Tuning an antibody Fv against a MarR-family regulator

The target is a MarR-family DNA-binding transcriptional regulator from Alphaproteobacteria: MTDQKSGMDKAMAEDTRPENRETAPLLALESFLPYRLNLVSETVSQAFASLYETQFGIARPEWRVIALLGQYGQLTAKTIGERSAMHKTKVSRAVASLEKRKLVVRTPNPDDMRESFVELAHEGQAIYEAIVPQALAFTKALHESLSAAQRDVLDDMLERIMERVKTLRQQGL

The starting binder is an antibody Fv: VH: DVQLQESGPGLVKPSQSLSLTCTVTGYRITGAAGWNWIRQFPGNELEWMGYIMKFGFIDYNPSLKSRISITRDTSKNQFFLQLNPVTTEDTATYYCARLDFQTRILDYWGQGTLVTVSA VL: DIKMTQSPSLMSASPGEKVTMTCSASSSVIYVYWYQQKPRSSPKPWIYLTSKLASGVPARFSGSGSGTSYSLTISSMEAEDAATYYCQQDHRIPWTFGAGTKLEIK

In silico complex, binder last:
């Protein structure tokens, strides 16, 4: 009749021993907000991209540049990167590709010659105007699964997440 | 119905800070719109000062960049202008205005508030 | 900066007259926007994306242009059209307005 002491010793051994480093916690990507947001964004963007890629030979980074320039007019590459969440290298490659096709033009910033402005050329504007109705139809189709109230909540949640990240970055994240 | 209302002091001394509030009713400032400050000088010249957009994207008139700050408080549905320091050349009527993203026009304006910068 | 030059700075028209005022940009823009302002009032949206009428604007108004040259036309002047009209560009920061065309009724 020594089983009671064995059981207690086993229970205490399990409690008193720290897990070794080989059993460190796992990151469940399906519950990790940055992964989930990226997966949704990439999936949605890919679904729309086949349309303008087929019609115009415009890659996804190039469309993001065109869309921002269509909405805001002339921008710097820095602002394009900030508003599209694109790394500066990807922005630079996309702008260069569009410039080679004469869809955008660059002009030097007279107040800072290390910086240039980018804007749509005439043909770039025409492509933008051709894609916009299709983009609006696509987003309308996405919204059909959501109520007006759900769309409002989604907008608020996206705003809150963006603001929270700004705060964390100011705190040294 | 969307309404914008400017508020703040009408008299500011040179070298001090100008602070204005725009209170928005009938629309959430986190919606799909941009929020602008425009001023009109005593000769009726209009000057765009800057905007704060959805997700907090900001641009300023480069002529004001060292002096201007535009911020918002989404819980109060307000956005703000700070201009520091001011001179007598900043005397103007200050407007806040909403940019509609579909039309890209400033579609709703406040009534305007006159700010006089004088010793 | 893109300078927006409006001409004339002041004009008069009798009821029923056709009115045309111009807005010239110092470099090419894509769209121009027009605002109407009456004394002691805020500017009102009038014409957007060069040629589209804002809500409530009478059909006698029209806008046209491209590149650096734009215009606002009233097909038949009415007394209520007396106001100052400003054009604006949003192609390049800073966004800029013209100095205005003041339109008076005779």

Numbering runs sequentially along each chain. Binder residues are marked VH or VL, and unmarked residues belong to the target. The site is largely helical. At the start, CDR-H2 touches Tyr72, Arg83 and the stretch from Leu158 to Lys166, while CDR-H3 reaches Gly70. CDR-L1 meets Gln125 and Glu129, and CDR-L3 meets Gln74 and Glu119. All structures and outcomes here come from computational models of the interface, and none is measured.

1. If VH Arg28→Ser, Phe55→Tyr, Phe57→Asn and Phe101→Arg were the only differences from the starting design, would binding remain the same? Prediction: no, it would fall sharply. The mutant cannot be placed reliably on the target, so its contacts are unknown. Originally, VH Phe55 lies against Leu158, Glu159 and Met162, and VH Phe57 against Arg83, while the other two barely reach the target. Making those packing positions more polar may be costly, but no substitution is isolated.

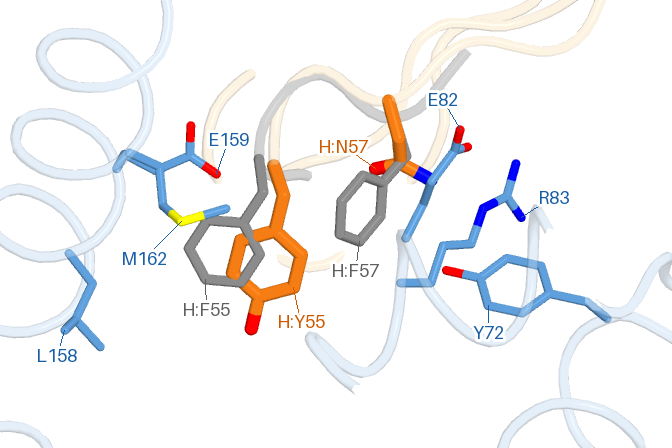
VH Phe55→Tyr and Phe57→Asn, laid onto the starting pose near Arg83, Leu158 and Met162, with old side chains gray, new ones orange and target residues blue. Throughout, dashed lines are the polar contacts of just the one model drawn; the discussion ignores those that don't recur across predictions.

2. Do VH Lys54→Asn and Phe55→Asn bring about stronger binding than the starting design's? Prediction: no, binding weakens greatly. VH position 54 makes little contact either way. VH Asn55 only grazes Glu159, losing the ring's packing and the backbone hydrogen bonds to Glu159 and Lys166. A small amide is probably a poor partner for greasy Leu158 and Met162.

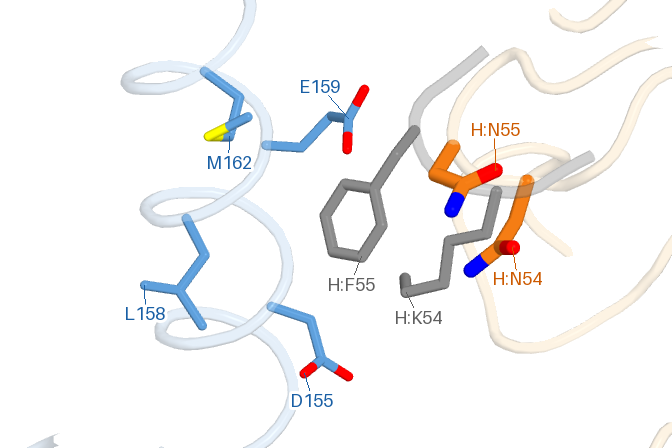
VH Lys54→Asn and Phe55→Asn beside Asp155, Leu158, Glu159 and Met162.

3. With VH Gly56→Ser and Phe101→Gln, is binding tightened or loosened? Prediction: tightened, by the look of it. Two marginal contacts give way to hydrogen bonds, from VH Ser56 to Glu163 and from VH Gln101 in CDR-H3 to Gln71. VH Lys54 also gains a salt bridge to Asp155. Polar side chains seem to suit these polar neighbors, though the credit cannot be divided. This mutant becomes the current lead.

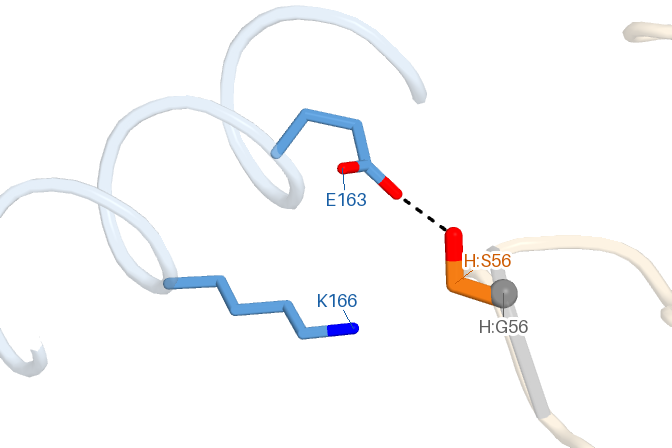
VH Gly56→Ser with Glu163 and Lys166.

4. If VH Lys54→Ser were the only difference from the current lead, would binding remain the same? Prediction: no, it would increase. The salt bridge to Asp155 disappears and the serine hardly touches Glu159, while VH Thr30 gains packing against Asp156. The contacts do not readily explain the gain; perhaps a shorter side chain lets the neighboring loops settle. The substitution is carried forward.

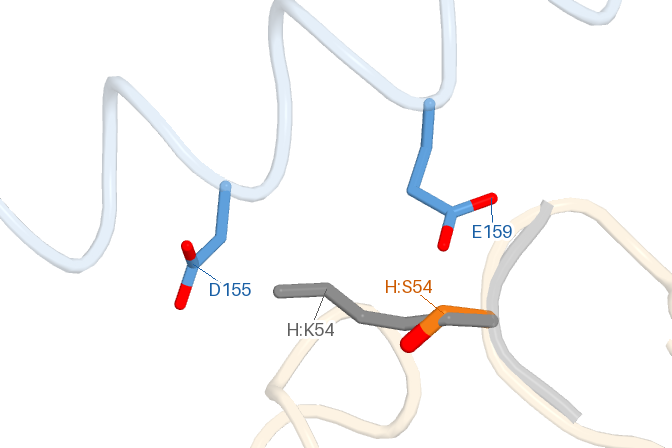
VH Lys54→Ser near Asp155 and Glu159.

5. Do VL Ile30→Arg and Asp90→Asn bring about stronger binding than the current lead's? Prediction: no, binding roughly matches it. The arginine rests against Gln125 as the isoleucine did, and VL position 90 still only brushes Tyr72. Nearby gains and losses may cancel: VH Arg104, for example, trades its hydrogen bond to the Gly70 backbone for packing against Tyr72. Neither substitution is kept.

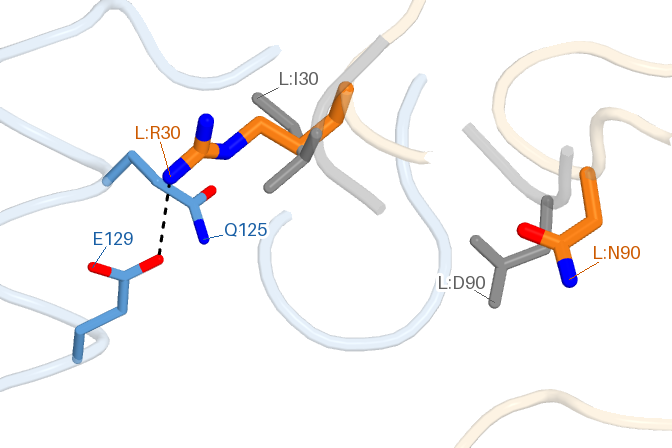
VL Ile30→Arg and Asp90→Asn, shown with Gln125 and Glu129.

6. With VH Phe55→Leu and Phe57→Asn plus VL His91→Asn and Arg92→Glu, is binding tightened or loosened? Prediction: much loosened, and no trustworthy pose emerges. Both CDR-H2 phenylalanines are gone, along with the CDR-L3 side chains that hydrogen-bond and form a salt bridge with Glu119. A glutamate there might repel Glu119, but the cause cannot be pinned down.

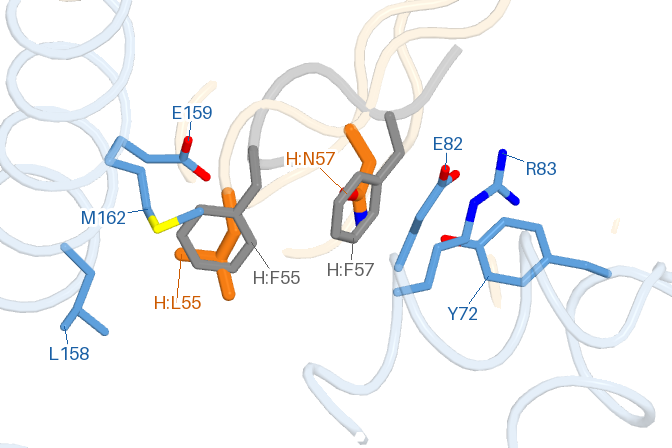
VH Phe55→Leu and Phe57→Asn with Tyr72, Arg83, Leu158 and Met162.

7. If VH Arg28→Gln and Phe57→Tyr plus VL Ile30→Met and Arg92→Phe were the only differences from the current lead, would binding remain the same? Prediction: no, it would decrease. All four positions keep their packing partners, respectively Asp152, Arg83, Gln125 and Gln74, and VH Gln28 adds a hydrogen bond to the Asp152 backbone. However, VL Phe92 cannot form the salt bridge to Glu119. Removing two positive charges near acidic residues may explain the decline.

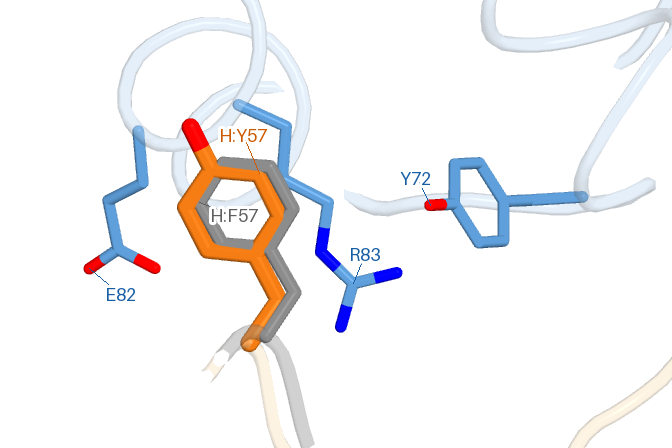
VH Phe57→Tyr beside Tyr72, Glu82 and Arg83.

8. Do VH Arg28→Tyr and Phe55→Ile bring about stronger binding than the current lead's? Prediction: no, binding becomes far weaker. VH Tyr28 retains little of the contact with Asp152, and VH Ile55 merely skims Glu159, leaving Leu158 and Met162. VH Tyr51 also loses its hydrogen bond to Arg83. Hydrophobicity alone seems insufficient at VH position 55, where the ring's reach and flat shape may matter.

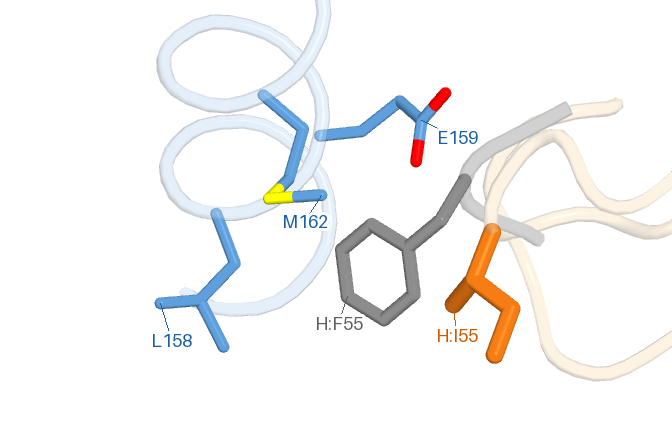
VH Phe55→Ile facing Leu158, Glu159 and Met162.

9. With VL Ile30→Arg alone, is binding tightened or loosened? Prediction: seemingly neither. The arginine leaves Gln125, hydrogen-bonds to the backbone of Gly70 and Gln71, and lies against Gly73. Meanwhile VH Arg104 loses its own bond to Gly70, so one arginine may simply be taking over from another. The current lead stands.

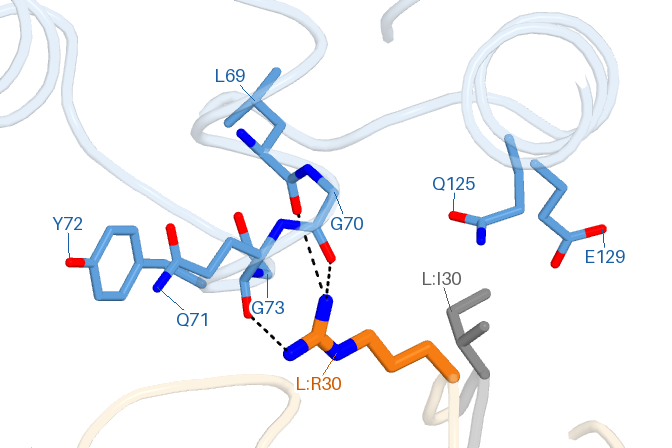
VL Ile30→Arg with Gly70, Gln71, Gly73 and Gln125.

10. If VH Met53→Glu and Asp59→Glu plus VL Ile30→Arg and Trp95→Tyr were the only differences from the current lead, would binding remain the same? Prediction: no, it would increase. Where methionine had come to barely touch Tyr72, VH Glu53 packs against it, hydrogen-bonds to it and forms a salt bridge with Arg83. VH Glu59 preserves the aspartate's bridge to Arg83. VL Arg30 again bonds to the Gly70 and Gln71 backbone, and VL Tyr95 adds only a faint touch on Tyr72. Since VL Arg30 alone made little difference, the second carboxylate at Arg83 is a plausible but unisolated cause. All four enter the current lead.

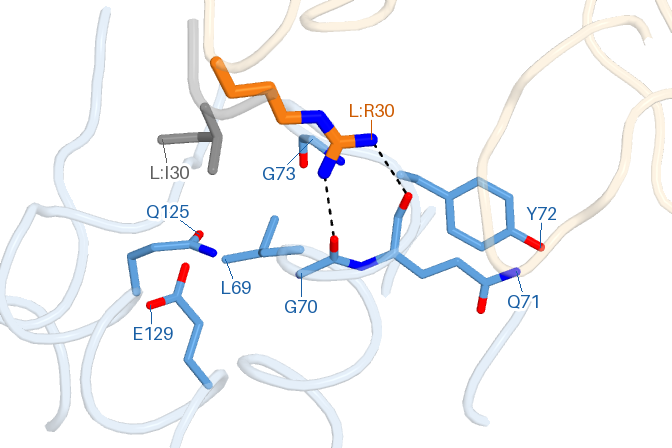
VL Ile30→Arg with Gly70, Gln71, Tyr72 and Gly73.

11. Do VH Glu53→Phe and Phe55→Val bring about stronger binding than the current lead's? Prediction: no, binding drops steeply. VH Phe53 holds no stable contact, giving up both Tyr72 and Arg83. The smaller VH Val55 touches Met162 and Glu163 but loses Leu158 and the backbone hydrogen bonds. A ring at VH position 53 apparently cannot replace the one at 55.

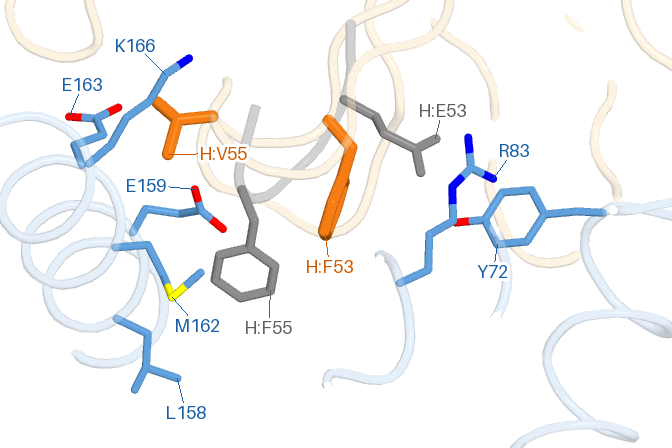
VH Glu53→Phe and Phe55→Val with Tyr72, Arg83, Leu158 and Met162.

12. With VL Tyr31→His, is binding tightened or loosened? Prediction: apparently neither. This CDR-L1 tyrosine hydrogen-bonded to Gln125 and Glu129 at the start, but scarcely reaches them in the current lead. Histidine makes no lasting contact, and VH Arg104 slips off Tyr72. The position now looks peripheral, and tyrosine stays.

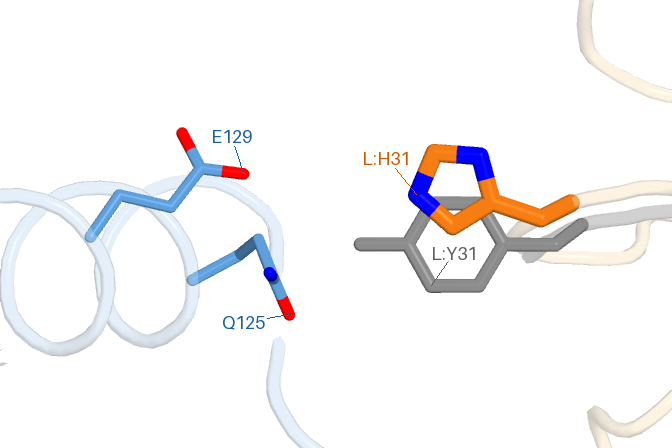
VL Tyr31→His near Gln125 and Glu129.

13. If VH Thr30→His, Glu53→Trp, Ser56→Tyr and Phe57→Gln were the only differences from the current lead, would binding remain the same? Prediction: no, it would decrease greatly. VH His30 gains hydrogen bonds to Asp152 and broader packing, and VH Tyr56 keeps the bond to Glu163. But VH Trp53 forfeits the salt bridge to Arg83 and the bond to Tyr72, VH Gln57 loses Glu82, and the hydrogen bonds from VH Phe55 to Lys166 and VH Gln101 to Gln71 vanish. The new contacts seem not to repay these losses.

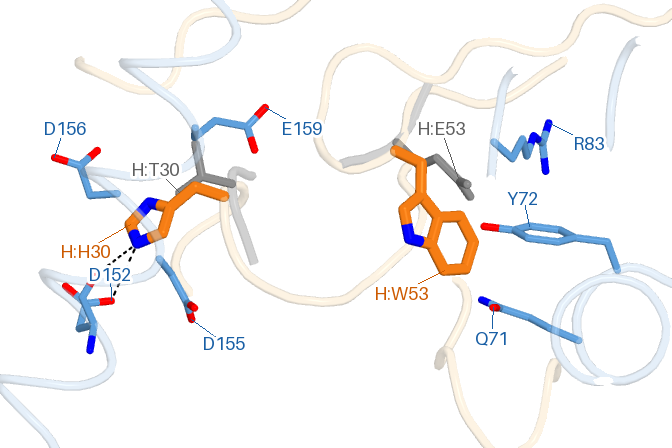
VH Thr30→His and Glu53→Trp with Tyr72, Arg83, Asp152 and Glu159.

14. Do VH Glu53→Val, Ser56→Gly and Glu59→Asp plus VL Arg30→Gln bring about stronger binding than the current lead's? Prediction: no, binding is much weaker. VH Asp59 still bridges to Arg83, but VH Val53 cannot, and it hardly reaches Tyr72. VH Gly56 lacks the hydroxyl that bonded to Glu163, and VL Gln30 leaves the Gly70 and Gln71 backbone for Gln125. These polar losses probably add up.

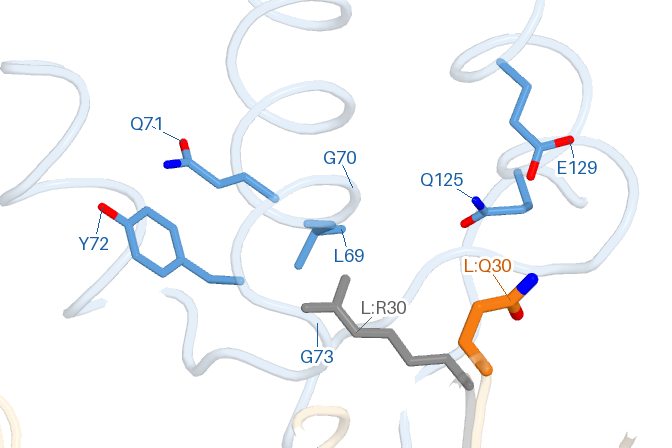
VL Arg30→Gln with Gly70, Gln71 and Gln125.

The best design overall is mutant 10, predicted to bind far better than the start. It carries VH Met53→Glu, Lys54→Ser, Gly56→Ser, Asp59→Glu and Phe101→Gln, with VL Ile30→Arg and Trp95→Tyr.

Its sequence is: VH: DVQLQESGPGLVKPSQSLSLTCTVTGYRITGAAGWNWIRQFPGNELEWMGYIESFSFIEYNPSLKSRISITRDTSKNQFFLQLNPVTTEDTATYYCARLDQQTRILDYWGQGTLVTVSA VL: DIKMTQSPSLMSASPGEKVTMTCSASSSVRYVYWYQQKPRSSPKPWIYLTSKLASGVPARFSGSGSGTSYSLTISSMEAEDAATYYCQQDHRIPYTFGAGTKLEIK

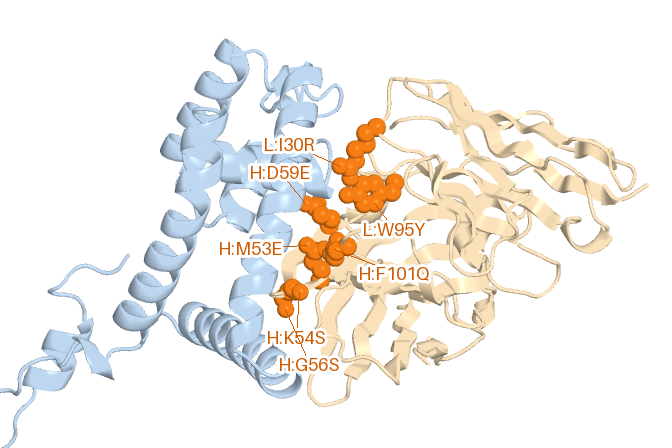
The final complex, with the target pale blue, the binder pale orange and side chains that differ from the start as orange spheres.

What does this target want? The predictions favor an interface carried mainly by CDR-H2. VH Phe55 covers Leu158 and Met162, while the framework's VH Arg72 pairs with Glu159. Arg83 is best served by carboxylates at VH 53 and 59, alongside VH Tyr51 and Phe57. Around this core, the models favor serine at VH 54 and 56, glutamine at VH 101, and retaining VL His91 and Arg92 near Gln74 and Glu119. VL positions 30 and 31 look more tolerant.

The predictions argue against replacing VH Phe55 or exchanging VH Glu53 for a hydrophobic residue. Every such mutant fares far worse, although each also carries other substitutions.